Researcher: The target is dihydroneopterin aldolase from Lysobacter, and the starting design is a 71-residue minibinder.

Target sequence: MDTIYITGLQVDMRVGVYDWERQGHQPLRLDLELTLPEGTPLSDGDKRATIDYGHVVEAVRTFIGAREDALLETLGEALCAHLLERFDAQAVRLRIDKPQAALLLGCAHVGIDLVRRR

Starting design: SDAEDVQVIPSRLEGVVELAEAGEYEETLRAAEELKAHIRANKSPKLRHLRELAIRKLDTTMADARAEMAQ

Folding the sequences together gives this model.
Amino acid sequence: MDTIYITGLQVDMRVGVYDWERQGHQPLRLDLELTLPEGTPLSDGDKRATIDYGHVVEAVRTFIGAREDALLETLGEALCAHLLERFDAQAVRLRIDKPQAALLLGCAHVGIDLVRRR
Amino acid sequence: SDAEDVQVIPSRLEGVVELAEAGEYEETLRAAEELKAHIRANKSPKLRHLRELAIRKLDTTMADARAEMAQ
Repeated sequence: MDTIYITGLQVDMRVGVYDWERQGHQPLRLDLELTLPEGTPLSDGDKRATIDYGHVVEAVRTFIGAREDALLETLGEALCAHLLERFDAQAVRLRIDKPQAALLLGCAHVGIDLVRRR
Repeated sequence: SDAEDVQVIPSRLEGVVELAEAGEYEETLRAAEELKAHIRANKSPKLRHLRELAIRKLDTTMADARAEMAQ
């Protein structure tokens, strides 16, 4: 099955449980994969089967911009559900990294990686 | 302010780490000491955990830079 993917999407959000994380926004780095419905894409004049990755980016930015969360898991679950509801995708894979946490902890990456299916 | 330091401390820490990755070890040590002094001047209870993590990362970065300079 074919996927639409977006990598390295940076969005800023107030997220995390530590007191300092509550004092402002931090960058998050997102990688997304949306699994397209099984079947052949329709013609250019039929928008029904096509997922526009530009619209996905804007949906993610709007969704995250409207919220604050303590846990990345809470954000990730809600975002996957939102994307599945809004776009005709069979599955969503989402990785969310906290680059500042990785820097402070001396790691390359820290975050969550989850998959949700229709 | 706390909001300013929440932005500034990770940003300056990233800059110090980038100097070390570029092999600029003398500048790494100088920038790290300057940032440590800035961090230690902050007394906010809300930033205590950030200060602890940043100092620890800076100390590790400095030790690694000193080891590279000794080769």

How does the binder sit?

Modeller: It covers two patches on the target. Binder Val6, Leu47, His49 and Leu50 gather around target Trp20, whose backbone hydrogen-bonds to that of binder Lys46. At the other patch, binder Leu13, Val17, Leu50 and Leu53 cover the target's Leu103 and Leu104, flanked by binder Pro10 and Lys57. All structures and binding changes here are computational predictions, not measurements.

Researcher: I only have budget for variants that improve binding. Does the first swap, H49Q, qualify?

Modeller: It doesn't; predicted binding is flat. His49, in the binder's third helix, rests against target Tyr18 and Trp20. Glutamine keeps that packing and adds a hydrogen bond to Trp20, with no evident benefit. The starting design remains the incumbent, our best so far.

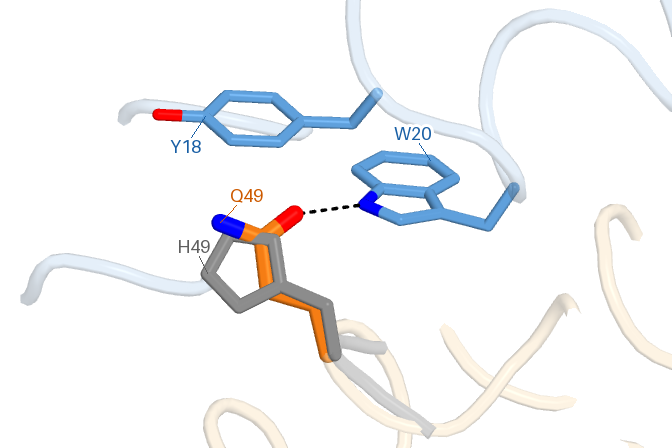
H49Q beside target Tyr18 and Trp20, with the old side chain gray, the new one orange and target residues blue. Throughout, dashed lines are the polar contacts of just the one model drawn; the discussion ignores those that don't recur across predictions.

Researcher: Does V17R favour or disfavour binding?

Modeller: It strongly disfavours binding in the prediction. Val17, in the binder's first helix, lies against target Leu103, and with arginine the binder cannot be placed reliably. A long, charged side chain probably suits that hydrophobic surface poorly. Valine stays.

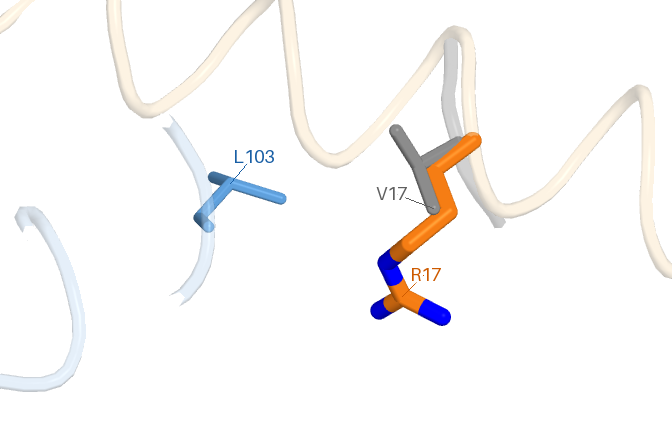
V17R with target Leu103.

Researcher: Is K46T expected to enhance or reduce affinity?

Modeller: It is expected to do neither, so lysine stays. In the binder's loop, Lys46 touches target Gln23 as well as bonding to the Trp20 backbone. Threonine loses that bond, keeps Gln23 and picks up target Asp19, apparently an even trade.

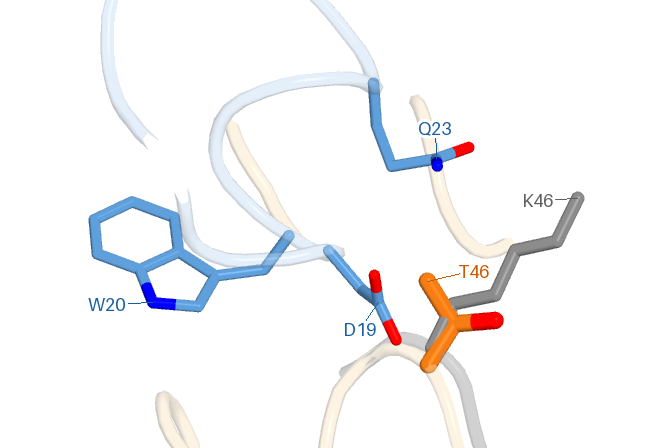
K46T with target Asp19, Trp20 and Gln23.

Researcher: Does K46R qualify as an improvement?

Modeller: It doesn't; modelled binding is about level. Arginine preserves the lysine's contacts and adds a hydrogen bond to target Gln23. Polar groups give up bonds with water to pair with each other, which may explain why the extra bond buys nothing. The incumbent stands.

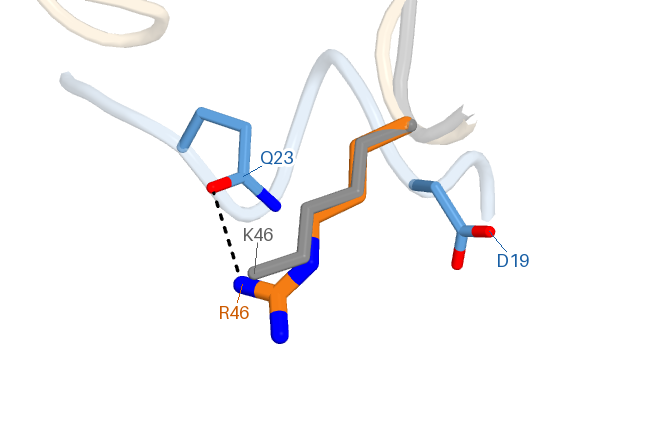
K46R with target Asp19 and Gln23.

Researcher: Comment on whether K57R favours or disfavours binding.

Modeller: It is predicted to favour binding, and this variant becomes the incumbent. Lys57, in the binder's third helix, touches only target Gly106. Arginine keeps that contact, lies against target Leu104 and hydrogen-bonds to the backbone of target Leu103. Binder Glu14 also comes into contact with Leu103. Arginine's flat guanidinium group can donate hydrogen bonds while resting on a surface, which plausibly suits this spot where a target helix ends.

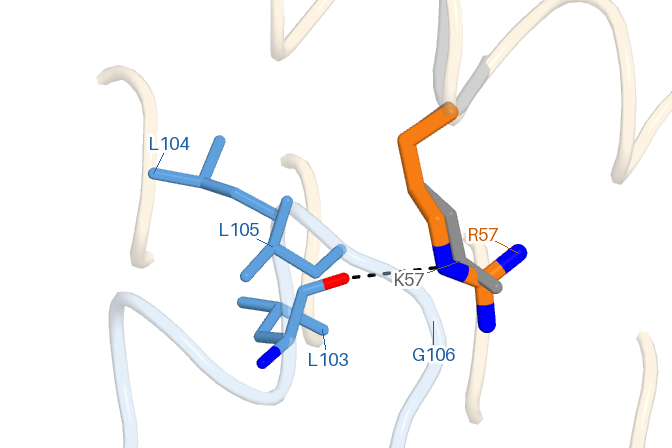
K57R with target Leu103, Leu104, Leu105 and Gly106.

Researcher: On that new incumbent, should L13P enhance or reduce affinity?

Modeller: It is expected to reduce it greatly, so it is dropped. Binder Leu13 reaches from the first helix to target Leu103 and Leu104, whereas the proline variant has no dependable bound arrangement. Proline is shorter and lacks the backbone NH that a helix uses, so both packing and helix shape may suffer.

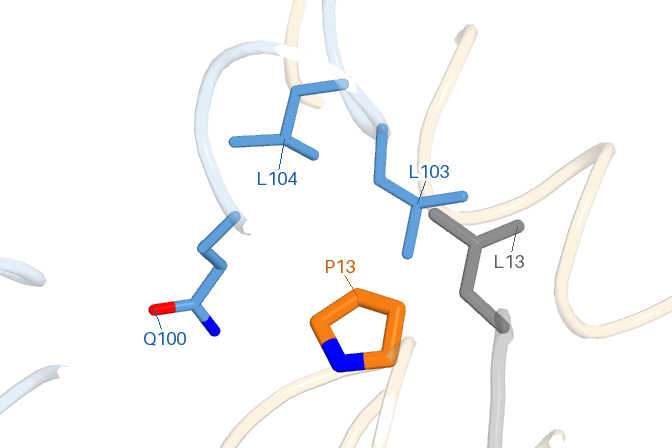
L13P with target Gln100, Leu103 and Leu104.

Researcher: Does R57L earn a place in my budget?

Modeller: It doesn't; predicted binding falls sharply. Leucine touches target Leu103 but gives up the arginine's hydrogen bond and its packing against Leu104 and Gly106. The effect spreads to the binder's first helix: Leu13 loses target Leu104, while Glu14 and Val17 lose target Leu103. This suggests that Arg57, which stays, helps seat the binder across the patch.

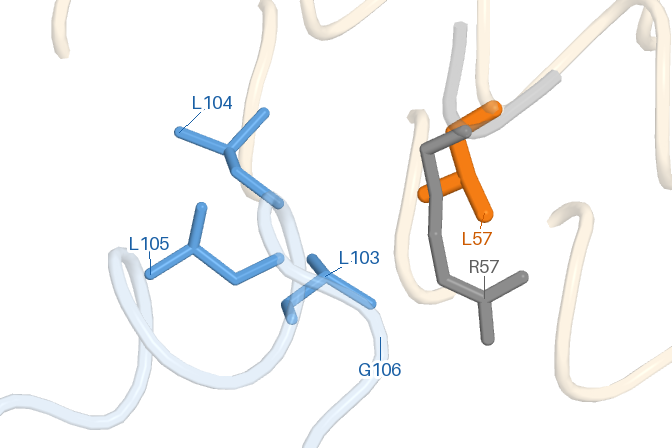
R57L with target Leu103, Leu104, Leu105 and Gly106.

Researcher: Is E14A favourable or unfavourable for binding?

Modeller: Neither, by the prediction. Alanine in the binder's first helix touches target Leu103 just as glutamate does, so the negative charge seems unnecessary for that contact. The incumbent keeps Glu14.

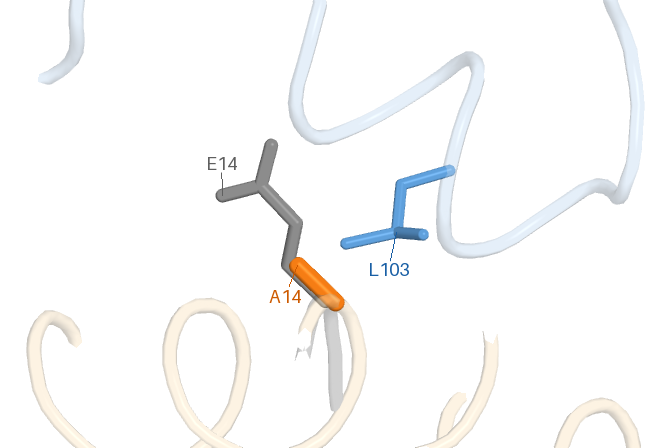
E14A with target Leu103.

Researcher: Is L53H expected to be affinity-enhancing or affinity-reducing?

Modeller: Expected to be strongly reducing. Leu53, in the binder's third helix, meets target Leu104, and with histidine no trustworthy placement emerges. A rigid, polar ring is probably a poor substitute where one leucine fits against another. Leu53 is retained.

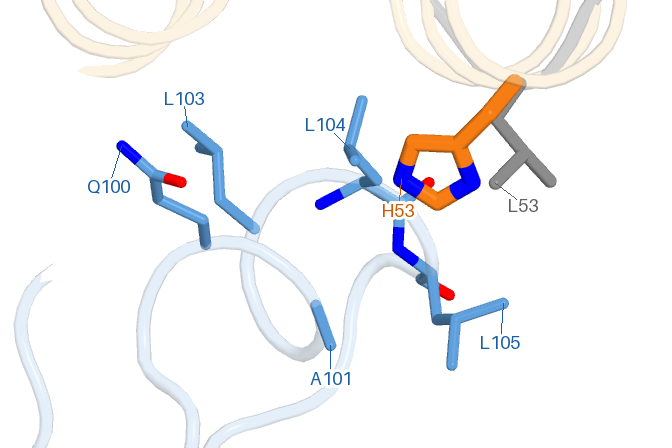
L53H laid onto the earlier design's pose, with target Gln100, Ala101, Leu103, Leu104 and Leu105.

Researcher: Does L47F qualify as a gain in binding?

Modeller: It doesn't; computed binding goes down, and leucine stays. From the binder's loop, Leu47 leans on target Trp20. Phenylalanine keeps that contact, reaches target Asp19 and Gln23, and gains a backbone hydrogen bond to Asp19. However, binder Gln7 loses its hydrogen bond to the backbone of target His25, and binder Lys46 loses its own to Trp20. Binder His49 trades packing against Trp20 for a hydrogen bond. The larger ring seems to win its contacts at its neighbours' expense.

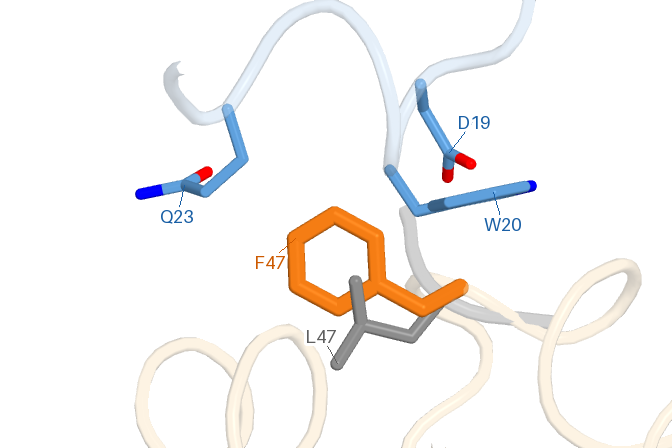
L47F with target Asp19, Trp20 and Gln23.

Researcher: Would L13D favour or disfavour binding?

Modeller: It is predicted to disfavour binding heavily, and the incumbent holds. Where binder Leu13 covers target Leu103 and Leu104, aspartate leaves the docking uncertain. Burying a charge against leucines is costly, and aspartate is also a poor helix former. Together with the proline trial, this suggests the position needs a hydrophobic residue that is comfortable in a helix.

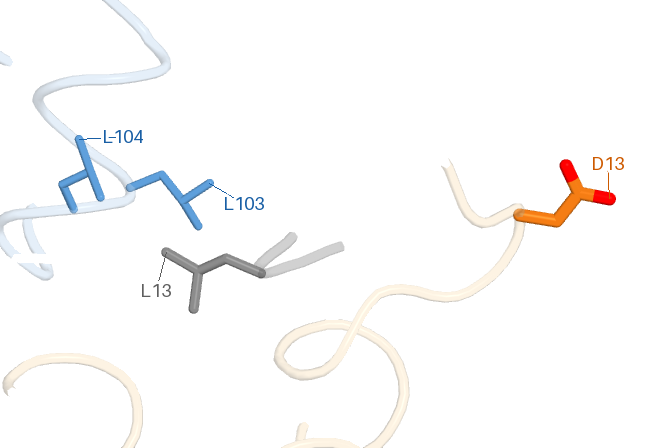
L13D laid onto the earlier design's pose, with target Leu103 and Leu104.

Researcher: Should I expect R57T to enhance or reduce affinity?

Modeller: Expect a large reduction. Threonine hydrogen-bonds to the target backbone at Leu104 instead of Leu103, and the arginine's packing against Leu104 and Gly106 disappears. It is probably too short to cover the same surface, so arginine remains.

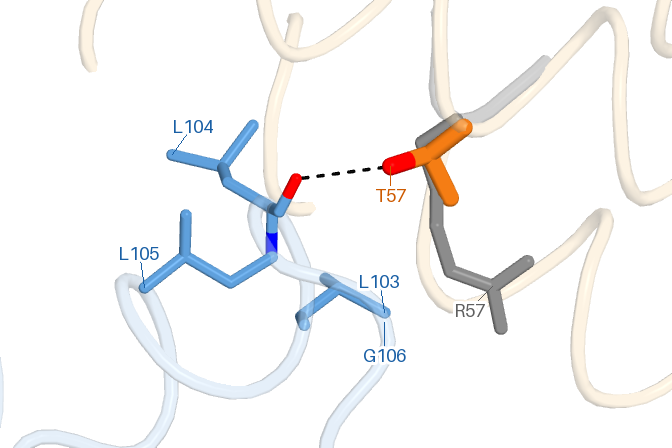
R57T with target Leu103, Leu104, Leu105 and Gly106.

Researcher: If I pay only for better binding, does P10L qualify?

Modeller: It qualifies; predicted binding goes up. Pro10, in the binder's first helix, touches target Gln100, and leucine keeps that contact while extending to target Leu104. Binder Ala3 also meets target Gln23, though binder Gln7 loses its hydrogen bond to the target's His25 backbone. Fuller hydrophobic cover of Leu104 is a plausible cause, and removing proline may also steady the helix. The incumbent now carries K57R and P10L.

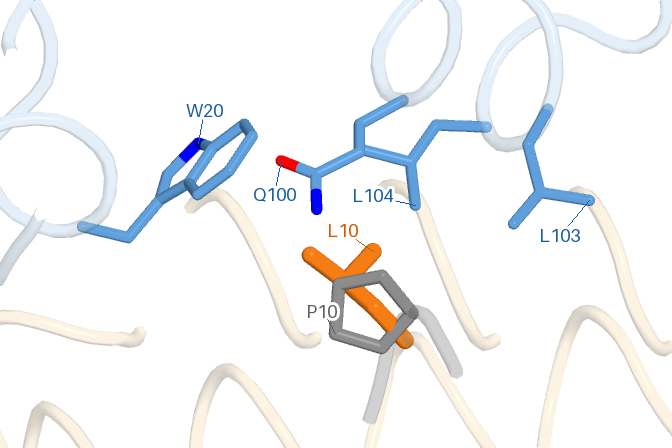
P10L with target Trp20, Gln100, Leu103 and Leu104.

Researcher: On that background, does R57W favour or disfavour binding?

Modeller: It strongly disfavours modelled binding and is set aside. Tryptophan keeps the hydrogen bond to the backbone of target Leu103, yet loses the packing against Leu104 and Gly106. The bond alone therefore seems insufficient. Of the residues tried here, only arginine combines it with that packing, and its positive charge may matter too.

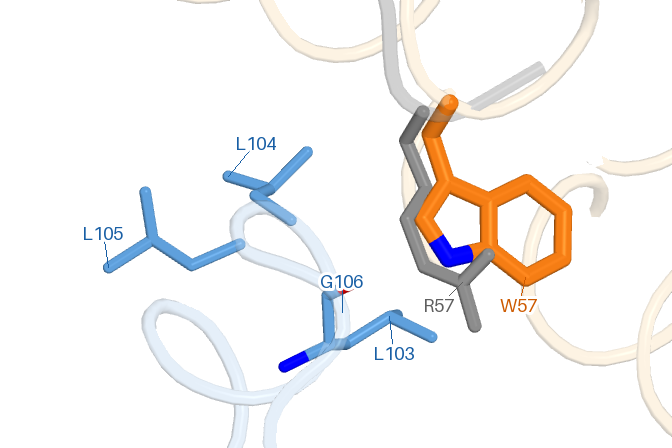
R57W with target Leu103, Leu104, Leu105 and Gly106.

Researcher: Is A3F expected to raise or lower affinity?

Modeller: It is expected to do neither. Ala3, near the start of the binder's first helix, touches target Gln23, and phenylalanine adds target Gly24. That contact may be too peripheral to matter, and alanine stays.

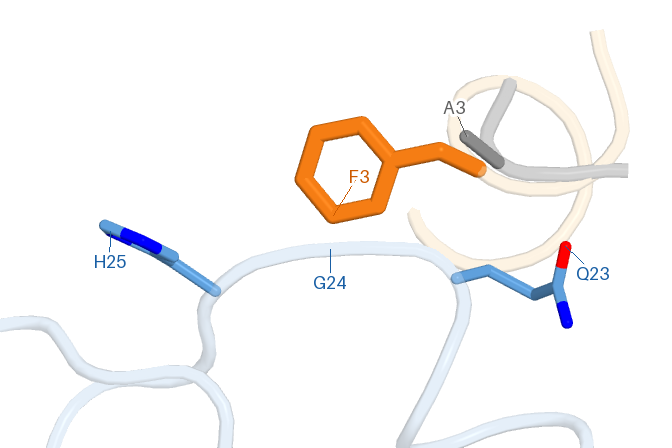
A3F with target Gln23, Gly24 and His25.

Researcher: Does V6I qualify for the budget?

Modeller: It doesn't; predicted binding is essentially unchanged. Like valine, isoleucine in the binder's first helix sits against target Trp20 and Gln23, while binder Ala3 loses touch with Gln23. The slightly larger side chain appears tolerated but finds no new partner, so Val6 stays.

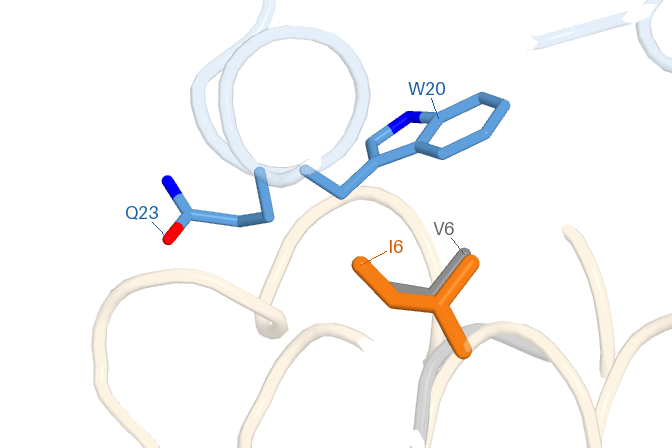
V6I with target Trp20 and Gln23.

Researcher: Which design comes out best overall?

Modeller: The incumbent with K57R and P10L. It is predicted to bind far better than the starting design, and its interface is modelled with confidence.

Final design: SDAEDVQVILSRLEGVVELAEAGEYEETLRAAEELKAHIRANKSPKLRHLRELAIRRLDTTMADARAEMAQ

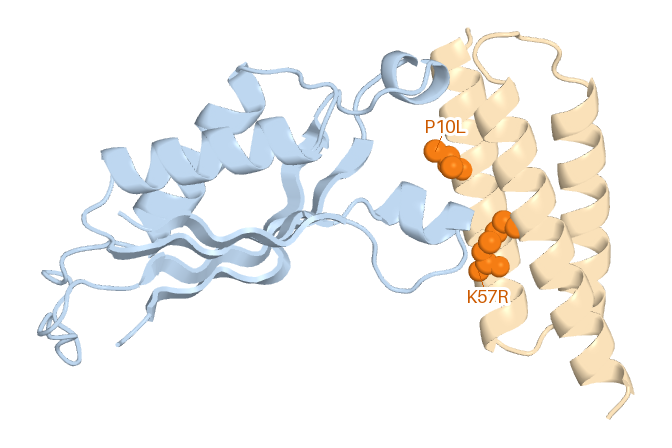
The whole final complex, with the target pale blue, the binder pale orange and the side chains changed by P10L and K57R as orange spheres.

Researcher: What does this target want from a binder?

Modeller: The predictions favour aliphatic side chains over target Leu103 and Leu104. In the final design, binder Leu13 and Val17 cover the former, and binder Leu10, Leu50 and Leu53 cover the latter. Beside them, they favour arginine at binder position 57, bonding to the target's Leu103 backbone while lying against Leu104 and Gly106.

Around target Trp20, they favour keeping the packing from binder Val6, Leu47, His49 and Leu50, although the case for Leu50 rests on contacts alone, since no trial changes it. Binder positions 3, 6, 14, 46 and 49 tolerate the swaps tried without a predicted gain, even when a contact or hydrogen bond is added.

The predictions argue against charged or polar residues at binder positions 13, 17 and 53, proline at 13, a bulky ring at 47, and replacements for Arg57 that offer only packing or only a hydrogen bond.